Reading an Antibody Interface Through Its Mutants: A PqqD Family Protein as Target

The target is a PqqD family protein from Alphaproteobacteria, and the sequence used may be one domain of it. The binder is an antibody Fv, a heavy and a light variable domain. No binding was measured here: every structure, contact and outcome below is the computed output of a prediction model.

Target sequence: MVTIDTVLVRTDHCLVSEIDNELVMMDVQSGHYFTLDAIGNNIWNRLEQPVRVGDLCVILEQAYAAPLDVITADVLRLLDSMAGEGLVKVAA

Starting design: VH: EVQLVESGGGLVQPGGSLRLSCVASGLTSDRAGMSWVRQAPGKGLEWVSAIFAALGETYYSDSVKGRFTISRDSSMNTLYLQMDSLRVEDTAVYFCARNELPPYGGILRGSWQFEYWGQGTLVTVSS VL: QSVVTQPPSVSAAPGQKVTISCSGGSFLGDGASVSWYQQLPGTAPKLLIYDNNKRPSGIPDRFSGSKSGTSATLDITGLQTGDEADYYCGTYDSSKRTFVFGGGTKLTVL

Here is the predicted structure of the unmutated complex.
Amino acid sequence: MVTIDTVLVRTDHCLVSEIDNELVMMDVQSGHYFTLDAIGNNIWNRLEQPVRVGDLCVILEQAYAAPLDVITADVLRLLDSMAGEGLVKVAA
Amino acid sequence: EVQLVESGGGLVQPGGSLRLSCVASGLTSDRAGMSWVRQAPGKGLEWVSAIFAALGETYYSDSVKGRFTISRDSSMNTLYLQMDSLRVEDTAVYFCARNELPPYGGILRGSWQFEYWGQGTLVTVSS
Amino acid sequence: QSVVTQPPSVSAAPGQKVTISCSGGSFLGDGASVSWYQQLPGTAPKLLIYDNNKRPSGIPDRFSGSKSGTSATLDITGLQTGDEADYYCGTYDSSKRTFVFGGGTKLTVL
Repeated sequence: MVTIDTVLVRTDHCLVSEIDNELVMMDVQSGHYFTLDAIGNNIWNRLEQPVRVGDLCVILEQAYAAPLDVITADVLRLLDSMAGEGLVKVAA
Repeated sequence: EVQLVESGGGLVQPGGSLRLSCVASGLTSDRAGMSWVRQAPGKGLEWVSAIFAALGETYYSDSVKGRFTISRDSSMNTLYLQMDSLRVEDTAVYFCARNELPPYGGILRGSWQFEYWGQGTLVTVSS
Repeated sequence: QSVVTQPPSVSAAPGQKVTISCSGGSFLGDGASVSWYQQLPGTAPKLLIYDNNKRPSGIPDRFSGSKSGTSATLDITGLQTGDEADYYCGTYDSSKRTFVFGGGTKLTVL
């Protein structure tokens, strides 16, 4: 379970293409492929280096002018999904 | 409802060429992968080729690599298979197949799985 | 050659259960999903099971799938004469970045 204190980084085994500010991705190890919307694309780009989830949520609050508690709930849900698919990993 | 209709099959001599088409209707996502799958008479299924156009990726089985070319129309509703240097062992019914992206959490996930199939077009390569 | 192996045939009486195996060495263990297809005589294949054990809408729960290690199975319970068909498993081959079907299993309902 991803929490606001978790430090995450994106995986490096995906083919990635951006179309209309959305991502299309394939994990070459599993053959699973994914689409992320514009917000998911933003999050993916910010996970190039390890980032604490709570800090990411503050950044996204500023970027999207939405209440922090709404941003945090949505980000945690998305990151749990990405972790479950192996798209992100806990950084040491 | 998604429908896939293949065409372009026929009789051809060894060394010849054919171009198969697959017209898709009822599309729910342009970002799904598309494949050709063939079945020789009395034989099992053989995956031939796939295209993931949004990724710019094409894939081929070893049996057709270098002879067949998969492509999609830029209007995103027609899939092609250009078959060159045809051999007798290429004789088969050719199916067009495609994934639908199921909902998953906050992302849309697909796999190399064929939810939608056409009825097939017969290619006969006769010496 | 990457080969996904299935028994060539299985049979059972109406109302009984059959299990069809699918094994393909190490690439079935690499996190790739297994899917199962039914092909009735003279028809296009139809997806029965995706993501190892999930059923598309319209597939009854007497069809079930599982994956463990380098092996996968399709279970069919309450066999009906209309289940007589060829059954194929399929999976992504990570070493070649291609797709592979099993050789197929002919189910006879006696």

Binder residues carry the prefix H: or L:, and residues without a prefix belong to the target. Numbering runs sequentially along each chain, so it differs from the usual antibody schemes.

In the starting model, the binder covers target strand residues from L15 to L36 and reaches helix residues near S81 and E85. In CDR-H1, H:R31 forms a salt bridge with E22. In CDR-H2, H:L55 sits among V16, V24, M25 and M26, while the backbone of H:A54 hydrogen-bonds to S17. CDR-H3 runs beside the 33–35 strand: H:L108 and H:G110 pair backbone to backbone with T35 and Y33, H:I107 covers F34 and L36, and H:R109 forms a salt bridge with E85. The light chain holds the V28–G31 turn, chiefly through L:Y92. Each mutant below is compared with the running best, which at first is this design.

1. The replacements H:A54V+H:Y59F+L:S94M, within the binding region of the binder, are predicted to disfavor binding strongly, and the running best stays as it was. In CDR-H2, H:A54 touches V24 and its backbone bonds to S17; H:V54 keeps that bond but shifts its contact to I19. H:F59 settles on M26, and in CDR-L3 L:M94 settles on Q29. Meanwhile H:R31 loses V24, H:N99 loses Y33 and H:Y104 loses E85. Valine's extra bulk at position 54 may be hard to accommodate, though the three replacements are not separated.

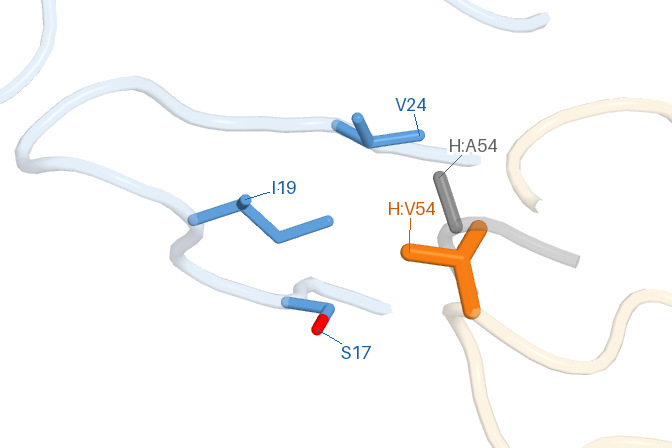
Close-up of H:A54V near S17, I19 and V24, with the old side chain in gray, the new one in orange and target residues in blue. These views use one predicted model apiece and draw its polar contacts as dashes; some don't hold up in repeat predictions, and the text doesn't count them.

2. After H:I107P+L:Y92W, the binder is predicted to hold the target more loosely than the running best does, so neither replacement is kept. In CDR-H3, H:I107 lies over F34 and L36, and H:P107 has no steady contact. Next to it, H:L108 loses its backbone pairing with T35. In CDR-L3, L:Y92 bonds to the backbone of V28 and touches V28, S30 and G31; L:W92 keeps only G31. New contacts from H:E100 and H:P102 to Y33 do not appear to compensate. Proline restricts the backbone, which may disturb the pairing beside it.

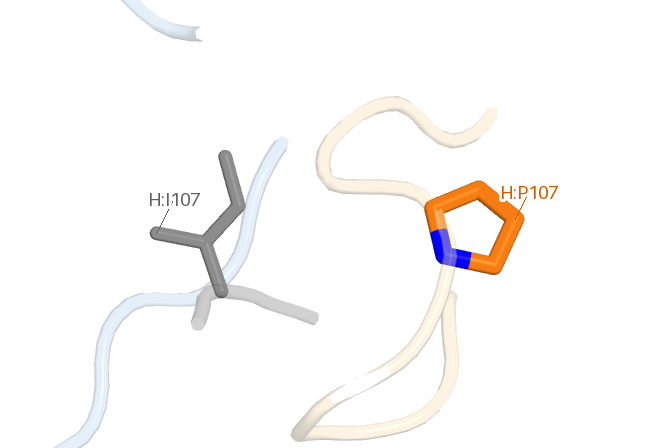
Close-up of H:I107P, with the old binder laid onto the new pose and no target residue close enough to be drawn.

3. For the mutant H:A54S+H:L101T, the predicted affinity flag points down, and the running best stands. H:S54, in CDR-H2, keeps both the backbone bond to S17 and the contact with V24. The visible loss is in CDR-H3, where H:L101 rests on Y33 and H:T101 has no steady partner. Threonine is smaller and more polar than leucine, so it is probably a poorer neighbor for an aromatic ring. H:Y59 gains M26, and the share due to serine remains unknown.

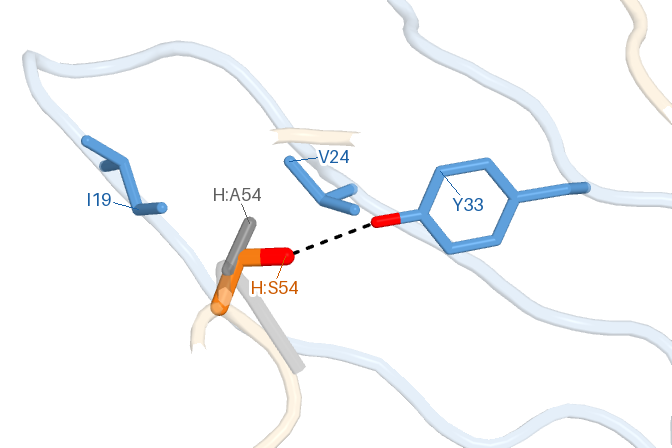
Close-up of H:A54S, with I19, V24 and Y33 of the target.

4. The replacements H:A54N+L:Y92D, within the binding region of the binder, are predicted to disfavor binding strongly; the running best is unchanged. The model does not settle on a trustworthy placement for this mutant, so its new contacts cannot be read. What is at stake is clear from the running best: H:A54 at S17 and V24, and L:Y92 on the V28–G31 turn. Aspartate lacks tyrosine's aromatic ring and brings a negative charge, which may cost the light chain its hold there. Asparagine's part cannot be told apart.

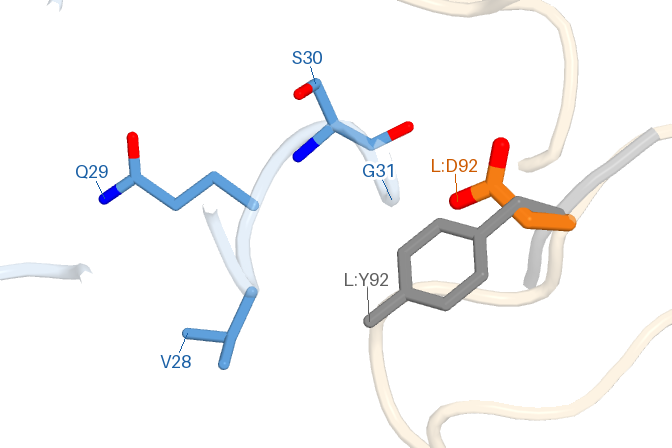
Close-up of L:Y92D, with the mutant laid onto the earlier design's pose beside V28, Q29, S30 and G31.

5. After H:L55V+H:R109L+H:S111G, the binder is predicted to hold the target more loosely than the running best does, and none of the three is carried forward. H:V55 keeps V24 and M25 but loses V16 and M26. In CDR-H3, H:R109 bonds to H32 and forms the salt bridge with E85; H:L109 turns instead to Y33, F34 and T35, pairing with Y33 through its backbone. H:G111 stays as lightly placed near G31, H32 and Y33 as serine was. Leucine carries no charge to answer E85, a likely part of the cost.

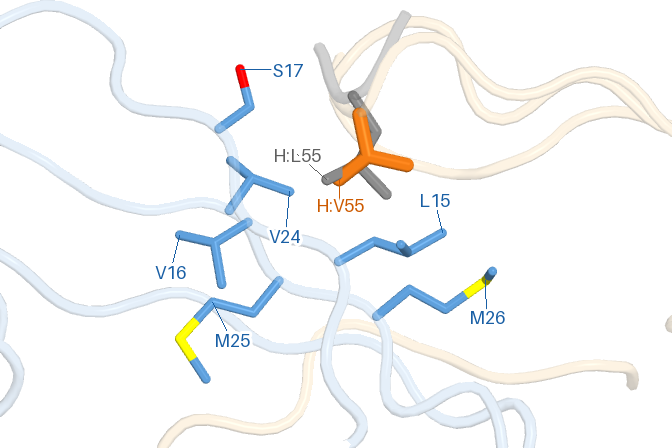
Close-up of H:L55V, with L15, V16, S17, V24, M25 and M26 of the target.

6. For the mutant H:G105Y+H:G110D, the predicted affinity flag points down, leaving the running best in place. Both positions are in CDR-H3. H:G105 lies loosely near S81, and H:Y105 finds no steady partner. H:D110 still pairs with Y33 through its backbone. H:R31 and H:L55 gain contacts with Y33, while H:N99 loses Y33 and H:Y104 loses E85. These mixed changes do not clearly explain the result; both replacements add bulk where glycine had none, which may matter.

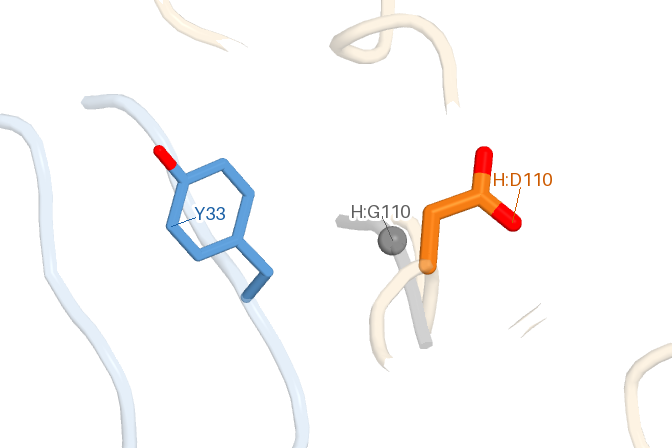
Close-up of H:G110D beside Y33 of the target.

7. The replacements H:G105S+L:R97W, within the binding region of the binder, are predicted to disfavor binding, and the running best remains. H:S105, in CDR-H3, sits lightly near R77 rather than S81. In CDR-L3, L:W97 touches V28 just as L:R97 did. Elsewhere, H:R31 loses T35 and H:Y104 loses E85. The contacts offer no firm reason. Tryptophan's larger ring evidently brings no new partner in the model.

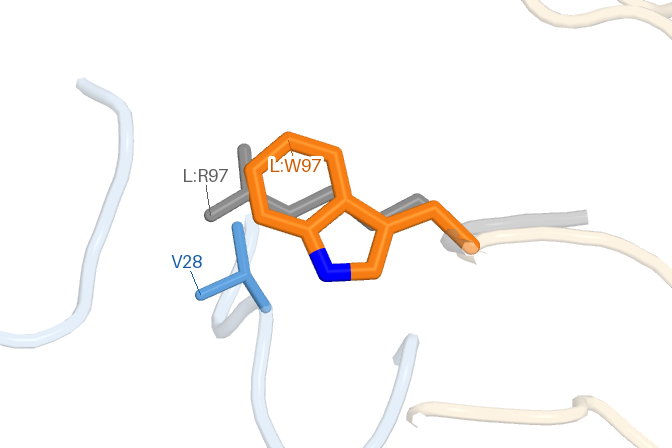
Close-up of L:R97W beside V28 of the target.

8. After H:S111A+L:G31Y, the binder is predicted to hold the target more tightly than the running best does, and both replacements are carried forward. H:A111, in CDR-H3, keeps the same light touch on G31, H32 and Y33. In CDR-L1, L:G31 merely sits near S30 and H32, whereas L:Y31 rests on S30. H:L55 gives up V16. Glycine has no side chain to offer, so tyrosine's added surface plausibly helps, but the two replacements are not tested apart.

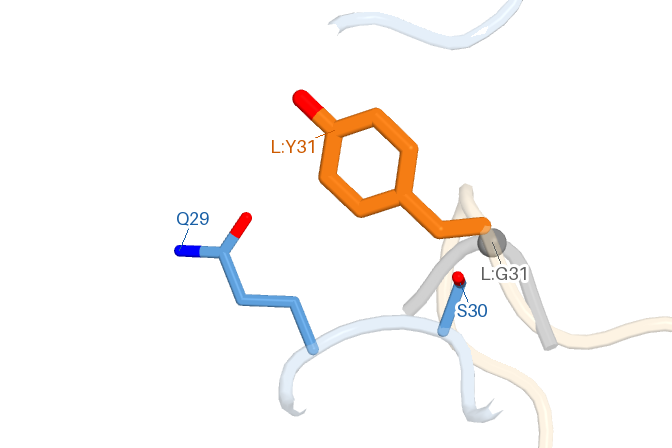
Close-up of L:G31Y, with Q29 and S30 of the target.

9. For the mutant H:Y104E+H:R109G+H:G110F, the predicted affinity flag points sharply down; the running best from the previous mutant stays. All three lie in CDR-H3. H:Y104 touches S81 and E85, and H:E104 touches neither steadily. H:G109 loses the salt bridge with E85 and the bond to H32. H:F110 keeps the backbone pairing with Y33. H:I107 gains S81 and M82, but H:N99 and H:L101 both leave Y33. Glycine has no side chain with which to replace arginine's contacts, a probable part of this large loss.

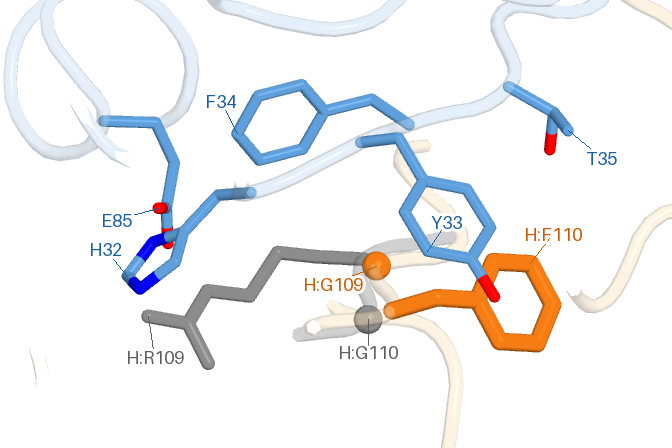
Close-up of H:R109G and H:G110F, with H32, Y33, F34, T35 and E85 of the target.

10. The replacements H:R109Y+L:Y92W, within the binding region of the binder, are predicted to disfavor binding, so the running best is retained. H:Y109 leaves H32 and E85 for Y33, F34 and T35, with a backbone pairing to Y33. L:W92 keeps its bond to the backbone of V28, touches S30 and G31, and adds M26. H:F52, H:L55 and H:L108 also gain contacts, while H:Y104 loses S81 and E85. Tyrosine is uncharged, so the lost salt bridge may outweigh these gains.

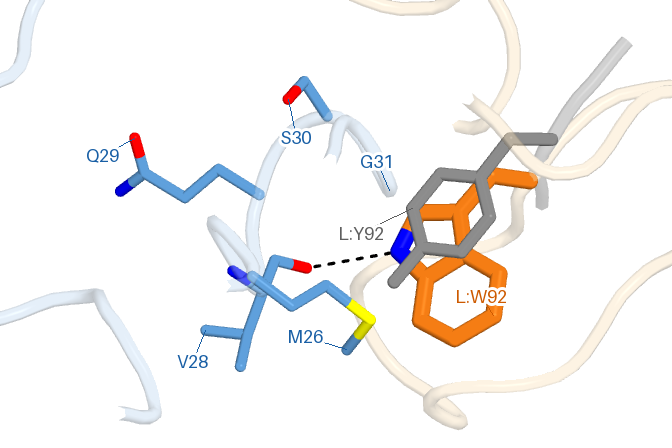
Close-up of L:Y92W, with M26, V28, Q29, S30 and G31 of the target.

11. After H:L55T+L:Y31S, the binder is predicted to hold the target far more loosely than the running best does, and neither replacement is kept. The mutant's placement is too uncertain for its contacts to be read. In the running best, H:L55 lies against V24, M25 and M26, and L:Y31 against S30. Threonine is more polar than leucine and so probably suits that greasy patch less well, while serine removes the aromatic ring from CDR-L1. Their effects cannot be separated.

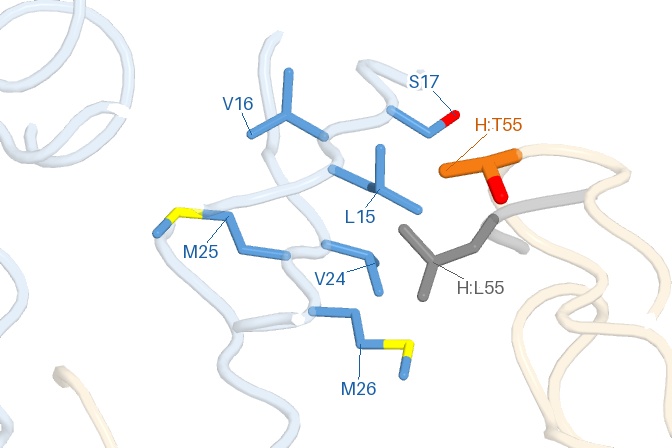
Close-up of H:L55T, with L15, V16, S17, V24, M25 and M26 of the target.

12. For the mutant H:N99D+H:Y104V+H:I107M, the predicted affinity flag points up, and all three CDR-H3 replacements join the running best. H:D99 keeps its contact with Y33 and adds a hydrogen bond to it. H:V104 retains only a light touch on S81, losing E85, and the backbone of H:G105 gives up a bond to S81. H:M107 keeps F34, L36 and L78 and extends to S81, M82 and L87. Methionine's long, flexible, nonpolar side chain may suit this largely hydrophobic area. The trio's credit stays shared.

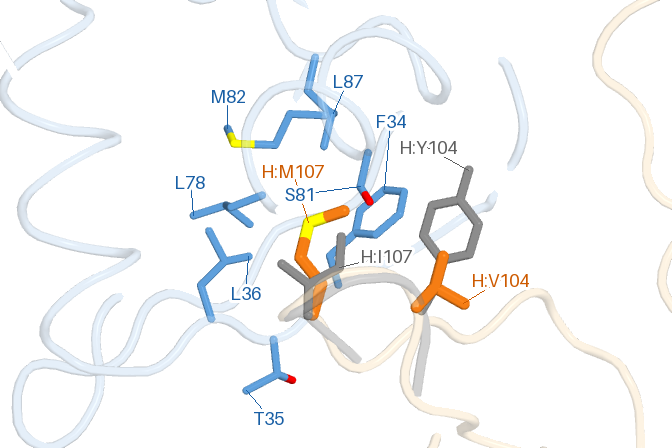
Close-up of H:I107M and H:Y104V, with F34, T35, L36, L78, S81, M82 and L87 of the target.

13. The replacements H:R31Y+H:A54G+H:P102R, within the binding region of the binder, are predicted to favor binding, and all three are carried forward. In CDR-H1, H:Y31 gives up the salt bridge with E22 but lies on V24 and T35. H:G54 keeps its backbone bond to S17 without touching V24. H:R102, like the proline before it, has no steady contact. L:Y31 moves from S30 to E85 and G86, and its backbone bonds to H32. The aromatic ring at H:31 may make up for the lost charge pair, though no single replacement is isolated.

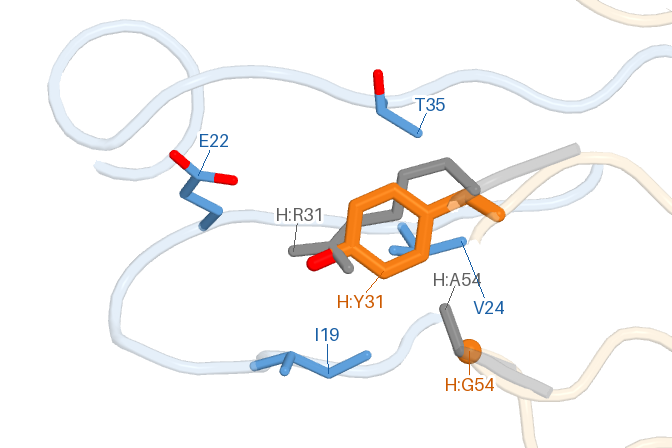
Close-up of H:R31Y and H:A54G, with I19, E22, V24 and T35 of the target.

14. After H:G105L+H:R109T+H:G110V, the binder is predicted to hold the target far more loosely than the running best does, which therefore stays. No reliable placement emerges, so the new contacts are unknown. The running best has H:R109 engaged with H32, F34 and E85, and H:G110 paired with Y33. Threonine has no positive charge for E85, which probably contributes; the two bulkier side chains replacing glycines may do so too.

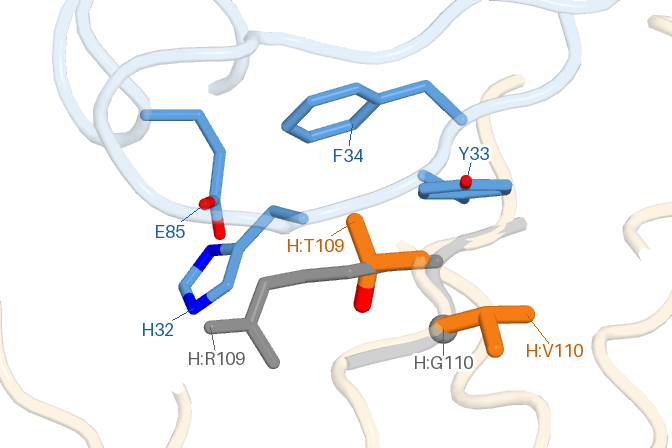
Close-up of H:R109T and H:G110V, with H32, Y33, F34 and E85 of the target.

15. For the mutant H:Y59L+H:L108F+H:W112Y, the predicted affinity flag stays flat, and the running best is kept. H:L59, in CDR-H2, loses a contact that was slight already. H:F108 preserves the backbone pairing with T35. H:Y112 touches M26, G31 and Y33 only lightly and drops tryptophan's bond to the backbone of G31. Those losses alone might have been expected to lower the predicted affinity; a regained backbone bond from H:G105 to S81 may offset them.

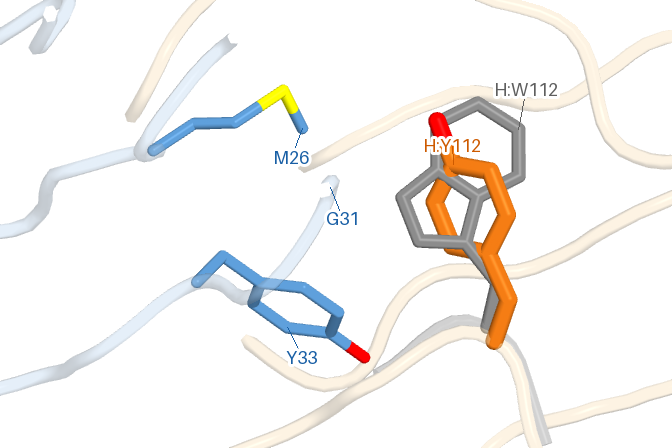
Close-up of H:W112Y, with M26, G31 and Y33 of the target.

16. The replacements H:L55Y+H:R109Y, within the binding region of the binder, are predicted to disfavor binding, and the running best is unchanged. H:Y55 leaves V24, M25 and M26 and touches S17 alone. H:Y109 still lies on H32 and F34 but loses E85 entirely. H:Y31 gains a hydrogen bond to E22, while H:E57 loses L15 and L:Y31 moves from E85 to Q29 and S30. Losing arginine's charge opposite E85 is again a plausible cause, alongside the lost contacts at position 55.

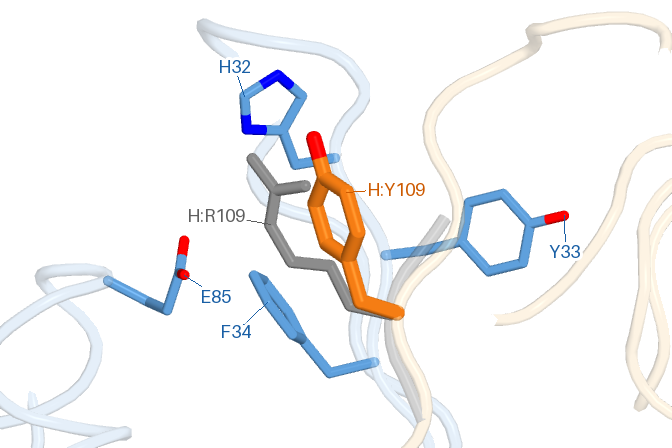
Close-up of H:R109Y, with H32, Y33, F34 and E85 of the target.

17. After H:D99Y+H:R109I+H:G110V, the binder is predicted to hold the target far more loosely than the running best does, so nothing is carried forward. H:Y99 loses both its bond and its contact with Y33. H:I109 still touches F34 and E85, but without a salt bridge. H:V110 keeps the backbone pairing and now lies on Y33. Backbone bonds from H:G33 to Y33 and from H:G54 to S17 also vanish. Isoleucine can touch E85 but cannot neutralize its charge, which may explain part of the loss.

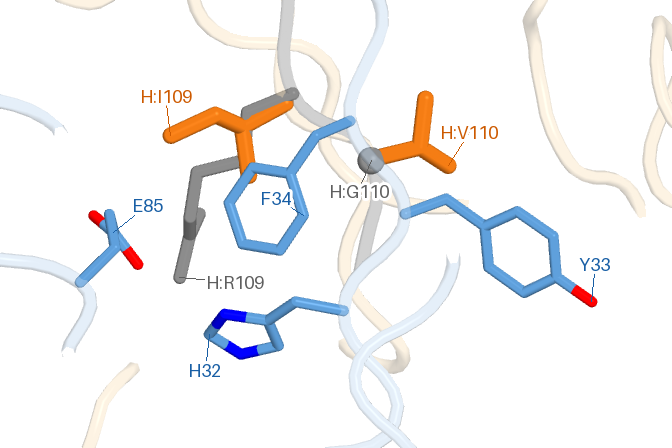
Close-up of H:R109I and H:G110V, with H32, Y33, F34 and E85 of the target.

18. For the mutant H:L55V+H:R109K+H:A111T, the predicted affinity flag stays flat, and the running best stands. H:V55 loses V24, M25 and M26, though its backbone bonds to S17 in place of that of H:G54. H:K109 keeps the salt bridge with E85 and the contacts with H32 and F34, losing only the bond to H32. H:T111 still rests on H32. Lysine shares arginine's positive charge, which probably helps this mutant hold level.

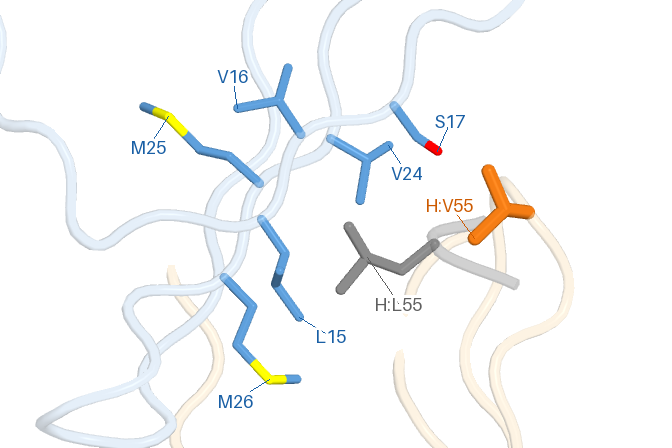
Close-up of H:L55V, with L15, V16, S17, V24, M25 and M26 of the target.

The overall best is therefore the mutant from paragraph 13, which also carries the replacements from paragraphs 8 and 12. It is predicted to bind far better than the starting design.

Final design: VH: EVQLVESGGGLVQPGGSLRLSCVASGLTSDYAGMSWVRQAPGKGLEWVSAIFAGLGETYYSDSVKGRFTISRDSSMNTLYLQMDSLRVEDTAVYFCARDELRPVGGMLRGAWQFEYWGQGTLVTVSS VL: QSVVTQPPSVSAAPGQKVTISCSGGSFLGDYASVSWYQQLPGTAPKLLIYDNNKRPSGIPDRFSGSKSGTSATLDITGLQTGDEADYYCGTYDSSKRTFVFGGGTKLTVL

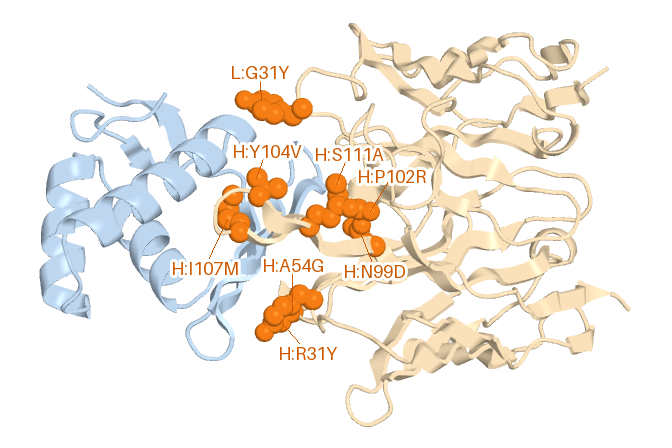
The whole final complex, with the target in pale blue, the binder in pale orange and the side chains that differ from the start shown as orange spheres.

What this target wants from a binder

The clearest lesson is at H:109. The predictions favor a positively charged side chain there, facing E85. Leucine, glycine, tyrosine, threonine and isoleucine all appear in mutants that the model ranks lower, while lysine, which keeps the salt bridge, appears in one that holds level. Each came with other replacements, so the pattern is suggestive rather than proven.

Beside it, H:110 is best left as glycine, as far as the predictions go: aspartate, phenylalanine and valine all came with losses, even where the backbone pairing with Y33 survived. H:105 likewise showed no gain from tyrosine, serine or leucine. At H:54, close to S17, small is favored; glycine is in the final design, whereas valine, serine and asparagine accompanied losses.

The hydrophobic patches call for nonpolar side chains. At H:55, leucine covers V24, M25 and M26; threonine and tyrosine came with losses, and valine with one loss and one level result. At H:107, methionine reaches across F34, L36, L78, M82 and L87, whereas proline loses contact. Y33 is served by aspartate at H:99 and leucine at H:101.

Aromatic side chains are favored at H:31, L:31 and L:92. At L:92 tyrosine in particular is preferred, since tryptophan and aspartate both came with poorer predictions. H:112 seems more forgiving, as tyrosine there was part of a level result.

What to avoid, then, is removing the charge opposite E85, adding bulk at the CDR-H3 glycines, and putting polar groups against the V24–M26 patch. Because the replacements were made in groups, testing them singly would be the natural next step, and only measurement can show whether any of these designs binds.